# Antibody variants against phosphoribosyl-AMP cyclohydrolase

A glutamate near the end of a helix stood out on phosphoribosyl-AMP cyclohydrolase, an enzyme of histidine biosynthesis. It offered the starting antibody Fv a charge to pair with, a side chain to lean on and a backbone to hydrogen-bond.

Target sequence: MTAASGPAAASDPSCIRYDSRGLVPCVVQEWTTGEVLMLAYMNAESVRRTLETGTTWFFSRSRNEYWNKGATSGHFQKVRELRYDCDGDTLLAIVEQTGGACHTGDFTCFDGRWLSPPAGERPPFLARGSASAQPSVREK

Starting Fv: VH: QVQLQESGPGLVKPSQTLSLTCSFSGFSLSPSFLGLGWIRQPSGKGLEWLAYIFYDGVKKYNPSLKSRLTISKDTSKNQVSLKITSVTAADTAVYFCARFLFGAIYYWGQGTLVTVSS VL: DIQMTQSTSSLSASVGDRVTITCRASQRIYFSLAWYQQKPGKAVKLLIYYADDLYSGVPSRFSGSGSGTDYTLTISSLQQEDFATYFCQQGDDGLTTFGQGTKLEIK

Structure prediction before any mutation:
Amino acid sequence: MTAASGPAAASDPSCIRYDSRGLVPCVVQEWTTGEVLMLAYMNAESVRRTLETGTTWFFSRSRNEYWNKGATSGHFQKVRELRYDCDGDTLLAIVEQTGGACHTGDFTCFDGRWLSPPAGERPPFLARGSASAQPSVREK
Amino acid sequence: QVQLQESGPGLVKPSQTLSLTCSFSGFSLSPSFLGLGWIRQPSGKGLEWLAYIFYDGVKKYNPSLKSRLTISKDTSKNQVSLKITSVTAADTAVYFCARFLFGAIYYWGQGTLVTVSS
Amino acid sequence: DIQMTQSTSSLSASVGDRVTITCRASQRIYFSLAWYQQKPGKAVKLLIYYADDLYSGVPSRFSGSGSGTDYTLTISSLQQEDFATYFCQQGDDGLTTFGQGTKLEIK
């Protein structure tokens, strides 16, 4: 059993397909809980800064500037993985979140914000290919 | 897997330019790198970072040595090179190629000794 | 520039000892603190990254701790192969700065 994982071999950043404004959306997912924390945009420079530092760097469309998530609040996102999707036009950052990810203080930016009624208790997440016969986190 | 191999002149005379090459080869199917750089160590002394170059061509230099350093890459040859101008005996060291990710150096070359001597 | 200080240049210890090596930053750092092991004639090896995360393949007797300006590398039960020089490194300010090194010698 590995207590922690080290830095992985880097993916090839040339596979990233930026939009006409030089941007790519990045979904941020929490390493331990699996929760989607937020979505923000990166450009090529912020991707490089993210890979260089191991903290998430974004580009603010409204402020036209870079920002390092947590630099002011201390609520940093320690990067465990940075992935691209099948088309290369969306990124996934898997992070260990310190404190809340949202400026509202919530753990995620999606907490408490339903457009449909809350569905109630949802089942626990399952590992692909291991779920059907196991005493997992799945509820009866 | 990335492997790093330094190549250098062994001996350089004072006031000349020291040139180093790092050749890298991946055993992975994706021959990419994020950043490669150079670190040196004089005999019996500590480690000193010299420069990085990143996949996008951004370069960073140790401010105390910046005027004497030039880092470059040749992606067609899988090589990163460092030049140090106007060398003195203080530039005698083992020179390491290094690969950076997430604020750490997780691959180091074996190092190559360069001696600056008249 | 953030400067890293390892105040102990040399430390003597015996196999089986618990050993602690310290590193101090000139100003607060957050995550970018790593520890390396160097033996003569061998490639330098990463031990700890992100201040306290063990790199893959490194024995569990190694651990890192600390925050702010004060950081430590601990070897819980020293082995013969652990006699080496240990360096800390930071990258928080966009530069890479090493401590001076601590040589761990057999008593």

All structures and outcomes here were computed rather than measured, so real binding may differ. Numbering is sequential along each chain and follows no antibody scheme. Antibody residues are marked VH or VL, and all others belong to the target.

At the start, VH covered the helix bearing that glutamate, Glu52, along with Arg48 and Leu51, while VL lay across the stretch from Phe76 to Arg80. Each variant was made from the best design so far, the incumbent, and only one that ranked better was carried forward.

## 1. VH K60R

The replacement VH K60R, in CDR-H2, left predicted binding unchanged. Lysine had formed a salt bridge with Glu52, and arginine, in a shifted pose, reached Glu45 as well. Either side chain placed a positive charge near Arg48, which may have limited the benefit.

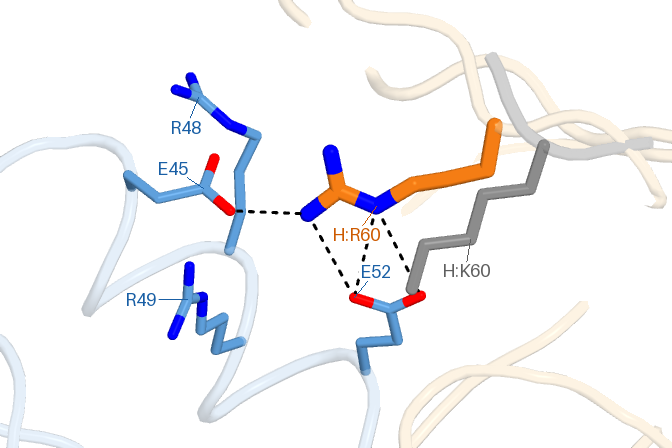
VH K60R is shown with the old side chain gray, the new one orange, and target Glu45, Arg48, Arg49 and Glu52 blue. These views use one predicted model apiece and draw its polar contacts as dashes; the text follows the consensus of the predictions, so the two can differ.

## 2. VH L101I

With VH L101I in CDR-H3, the variant ranked level with the incumbent. Leucine had rested against Leu51, whereas its isomer only grazed Leu51 and Glu52. A snug fit here seemed to matter little.

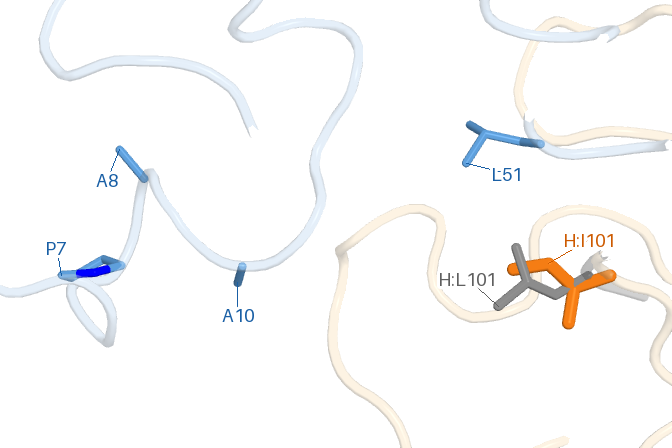
VH L101I is shown with target Pro7, Ala8, Ala10 and Leu51.

## 3. VH S32D

VH S32D, in CDR-H1, made no appreciable difference to predicted binding. Serine had touched Asp12 in a target loop, and aspartate found no lasting partner, suggesting that this contact was dispensable.

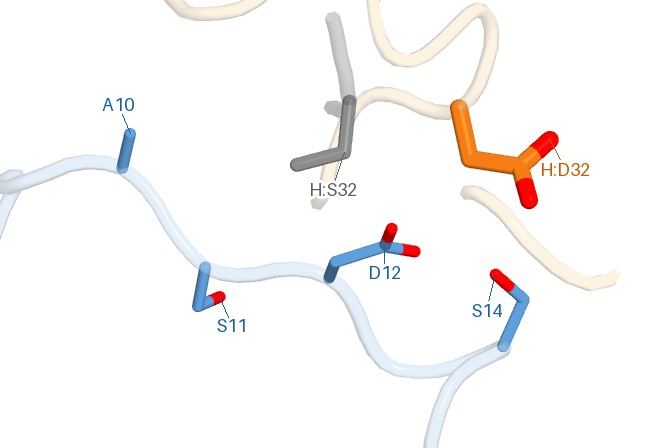
VH S32D appears beside target Ala10, Ser11, Asp12 and Ser14.

## 4. VH D56E

The CDR-H2 variant VH D56E was predicted to bind worse. Aspartate had lain against Arg48 and formed a salt bridge with it. Glutamate, with the same charge but an extra methylene, lost that pairing and merely brushed Ala44. A new hydrogen bond from VH Tyr52 to Glu52 apparently could not make up for the misplaced carboxylate.

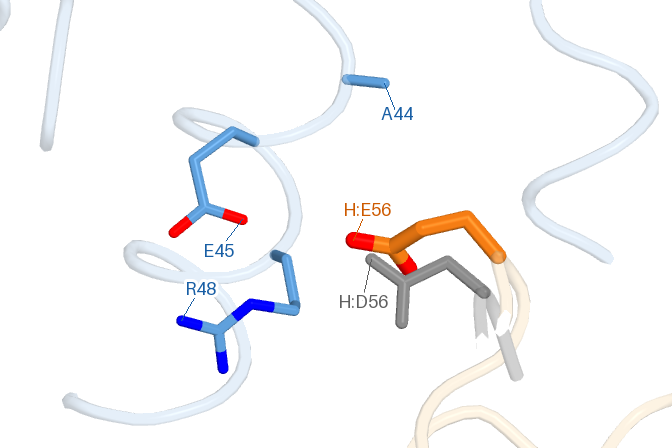
VH D56E is drawn with target Ala44, Glu45 and Arg48.

## 5. VH F54Y, Y55Q and R99V

Combining VH F54Y, Y55Q and R99V gave a variant that ranked far worse. In CDR-H2, VH Phe54 had covered Arg48 and Glu52, and VH Tyr55 had met Pro13, Arg48 and Leu51. VH Arg99, in CDR-H3, had made no persistent target contact.

The variant could not be placed reliably on the target, so its contacts were unknown. Disturbed aromatic packing or an altered CDR-H3 shape was plausible, but no single replacement could be blamed.

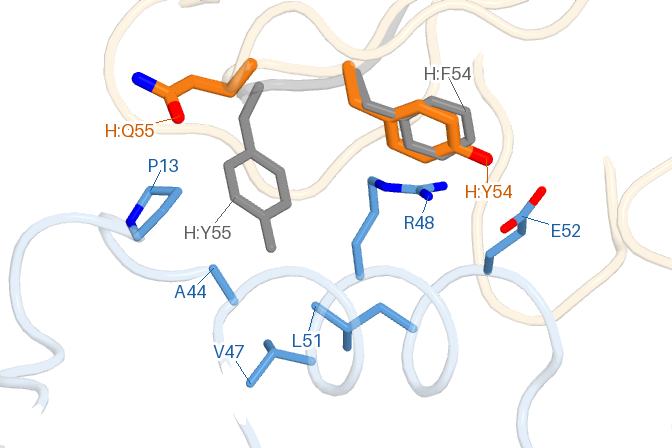
VH Y55Q and F54Y are shown with target residues including Pro13, Arg48, Leu51 and Glu52.

## 6. VL D92I

Predicted binding was improved by VL D92I in CDR-L3. Aspartate had lacked a stable partner, but isoleucine settled against Phe76, and VL Tyr30 gained contact with Gly74. A hydrocarbon side chain probably suited the target's aromatic ring better than a carboxylate, which is costly to remove from water. This variant became the incumbent.

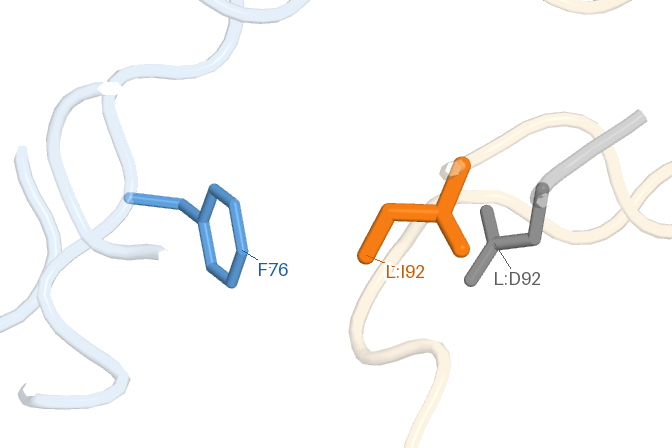
VL D92I appears beside target Phe76.

## 7. VL Y49R

The framework replacement VL Y49R left the ranking about where it was. The tyrosine, hydrogen-bonded to Arg80 at the start, lay against Pro7 in the incumbent. Arginine gave up that contact and brought a like charge near Arg80. The contacts did not explain why this carried no evident penalty.

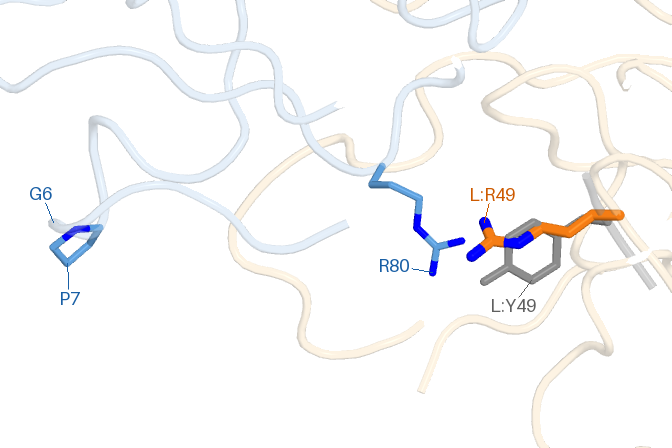
VL Y49R is shown with target Gly6, Pro7 and Arg80.

## 8. VH F54I

VH F54I reduced predicted binding. Isoleucine still touched Arg48 and Glu52, and VH Tyr52 even gained packing and a hydrogen bond with Glu52, so no lost partner accounted for the result. The flat phenyl ring may have covered these long target side chains better than a smaller, branched group could.

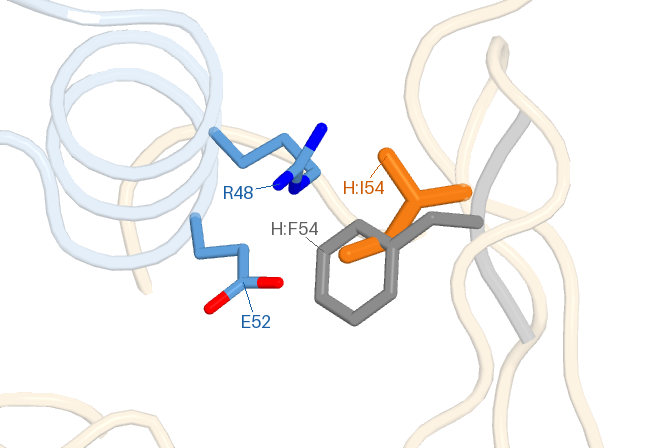
VH F54I is drawn with target Arg48 and Glu52.

## 9. VH G26A and K60R with VL T96Y

Together, VH G26A, VH K60R and VL T96Y ranked better. VH position 26, in CDR-H1, had no regular target contact before or after. VH Arg60 added Glu45 to the lysine's pairing with Glu52, although it sat near Arg48 and Arg49. In CDR-L3, VL Tyr96 hydrogen-bonded to the Glu52 backbone, which the shorter threonine had not engaged. The pose shifted, and VH Tyr52 gained packing and a hydrogen bond with Glu52.

Since VH K60R alone had been neutral earlier, the new tyrosine was a plausible contributor, but no variant isolated it. All three replacements passed into the new incumbent.

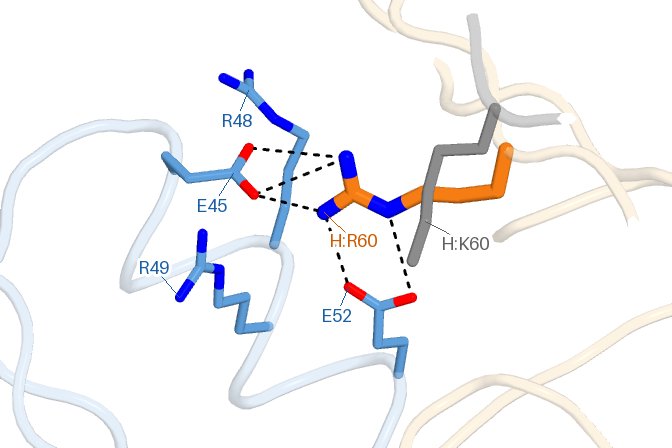
VH K60R appears among target Glu45, Arg48, Arg49 and Glu52.

## 10. VH G35I

The variant carrying VH G35I in CDR-H1 was predicted to bind better. Glycine had offered no side chain to the target, whereas isoleucine pressed against Leu51 and Glu52. Neighbouring VH Leu34 also regained its contact with Pro13. The added bulk probably filled a space beside the helix, and this variant took over as incumbent.

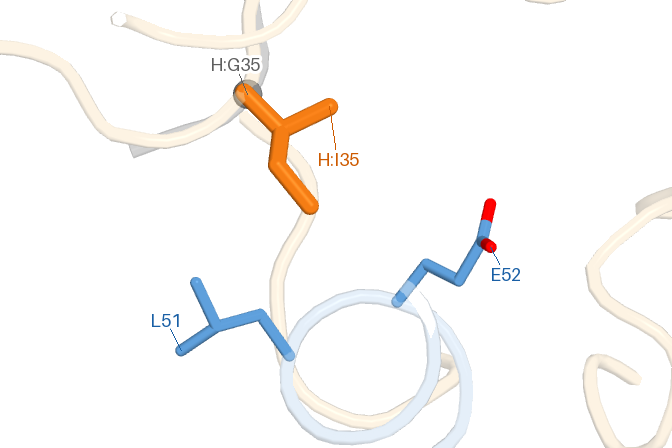
VH G35I is shown with target Leu51 and Glu52.

## 11. VL D53Q

Predicted binding was unchanged by VL D53Q in CDR-L2. Aspartate had formed a salt bridge with Arg80 while lying near the like charge of Glu96. Neutral glutamine hydrogen-bonded to Arg80 instead, so lost attraction and relieved repulsion may have cancelled. Elsewhere, VH Pro31 met Ser11, and VL Tyr50 lost its packing against Gly54.

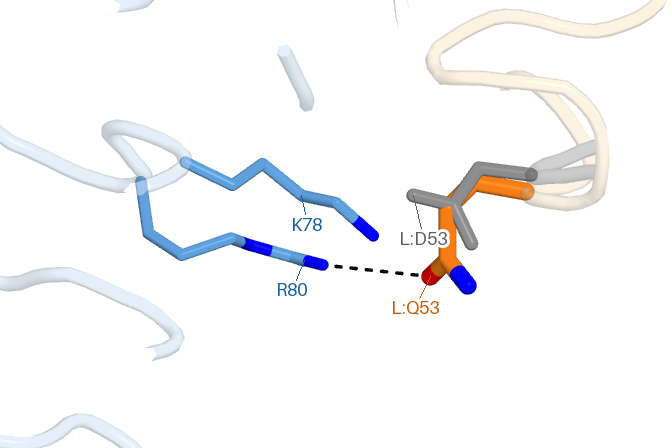
VL D53Q is drawn with target Lys78 and Arg80.

## 12. VL A51T

VL A51T, also in CDR-L2, ranked about the same as the incumbent. Neither alanine nor threonine engaged the target consistently, which fitted the neutral result.

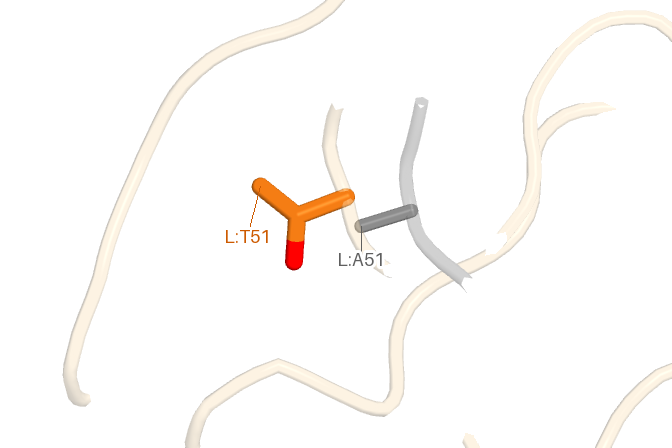
VL A51T is shown with no target residue close enough to be drawn.

## 13. VL F31W

After VL F31W in CDR-L1, the Fv was predicted to bind about as well as before. Tryptophan kept the phenylalanine's contacts with Thr55, Phe76 and Lys78 and extended to Gln77. The smaller ring apparently already covered the useful surface.

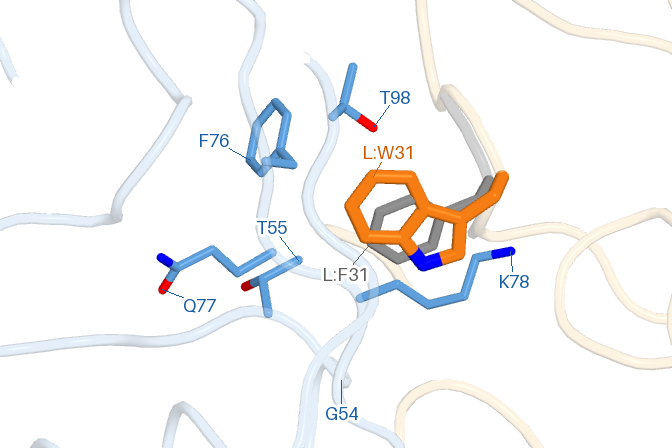
VL F31W appears with target residues including Thr55, Phe76, Gln77 and Lys78.

## 14. VH F102Y

The CDR-H3 replacement VH F102Y ranked neither better nor worse. Both rings lay against Leu51, Gly54 and Val79, and the main-chain hydrogen bond with Leu51 persisted. The added hydroxyl found no new partner.

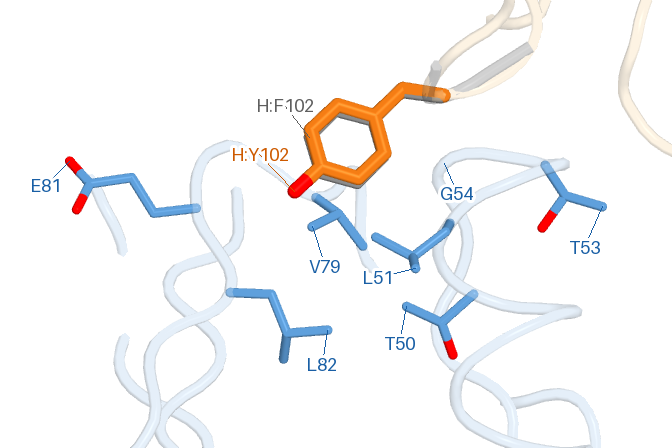
VH F102Y is shown with target residues including Leu51, Gly54 and Val79.

## 15. VH S30E, F54P and Y55F

Predicted binding was reduced when VH S30E, F54P and Y55F were combined. VH Glu30 skimmed Ala10, where serine had made no lasting contact. VH Pro54 kept Arg48 but lost Glu52, and VH Phe55 touched Pro13 more lightly than tyrosine had. Packing was also lost between VH Leu34 and Pro13 and between VL Tyr50 and Gly54, though VH Asp56 gained it with Arg48 and VH Arg60 with Glu52.

A cost from removing the ring at VH position 54 would agree with variant 8, but the other replacements may have contributed.

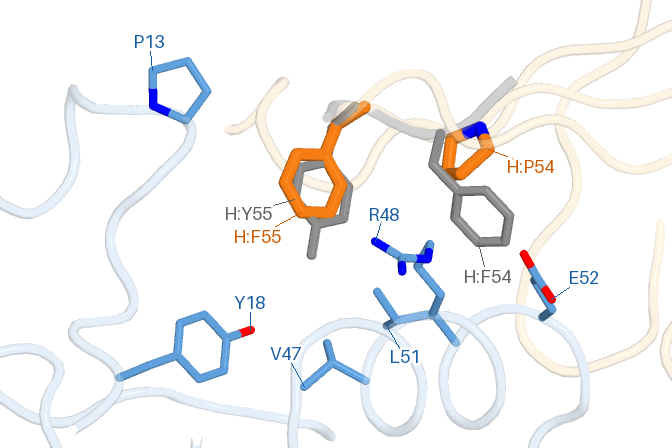
VH Y55F and F54P are drawn with target residues including Pro13, Arg48, Leu51 and Glu52.

## 16. VH V58E, R60D and F102W

The variant with VH V58E, R60D and F102W ranked worse. VH Glu58 lay against Arg48 as valine had, and VH Trp102 preserved the phenylalanine's contacts. VH Asp60 paired with Arg49 but forfeited the salt bridges to Glu45 and Glu52. VH Tyr55 gained packing with Arg48 and Leu51, as did VH Asp56 with Arg48. Reversing the charge beside the target glutamates was a likely cause of the decline, though it was never tested alone.

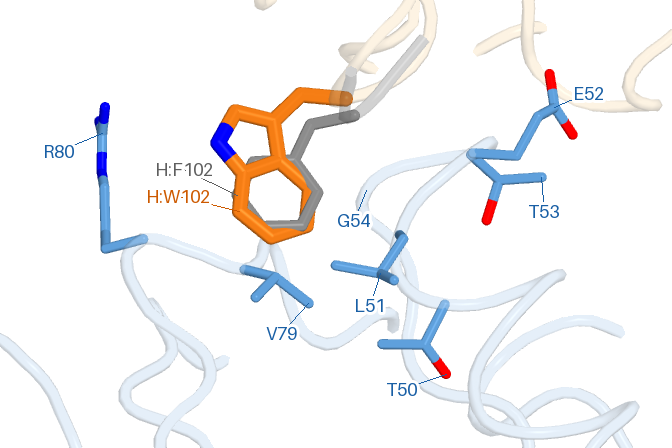
VH F102W appears with target residues including Leu51, Gly54 and Val79.

## The final design and the target's preferences

Variant 10 was the best overall and ranked far better than the start. It carried VH G26A, G35I and K60R with VL D92I and T96Y.

Final Fv: VH: QVQLQESGPGLVKPSQTLSLTCSFSAFSLSPSFLILGWIRQPSGKGLEWLAYIFYDGVKRYNPSLKSRLTISKDTSKNQVSLKITSVTAADTAVYFCARFLFGAIYYWGQGTLVTVSS VL: DIQMTQSTSSLSASVGDRVTITCRASQRIYFSLAWYQQKPGKAVKLLIYYADDLYSGVPSRFSGSGSGTDYTLTISSLQQEDFATYFCQQGIDGLYTFGQGTKLEIK

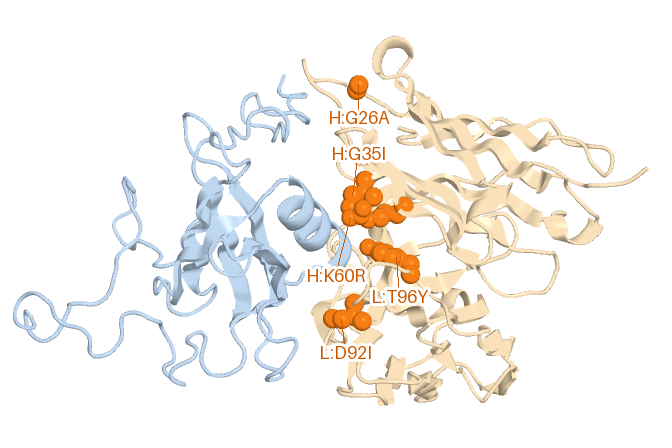
The whole final complex is shown with the target pale blue, the binder pale orange and side chains that differ from the start as orange spheres.

The predictions favored enclosing Leu51 and Glu52. This meant hydrophobic bulk at VH 35, phenylalanine at VH 54, and phenylalanine or tyrosine at VH 102. In the confidently modelled final interface, the backbones of VH Phe102 and VH Gly103 hydrogen-bonded to the target backbone, while VH Tyr52 and VL Tyr96 bonded to Glu52. Along the helix, the preferred charges were a short acid at VH 56 for Arg48 and a base at VH 60 for the glutamates.

On the VL side, the predictions favored a design with aromatic rings at positions 30, 31 and 50 over the surface around Phe76 and Lys78, and an acid or amide at 53 for Arg80. Isoleucine outranked aspartate at VL 92, although its Phe76 contact did not persist in the final model.

The changes to avoid were lengthening the acid at VH 56 and removing the ring at VH 54. Combined variants gave less certain grounds for avoiding an acid at VH 60 or replacing VH Tyr55 and VH Arg99.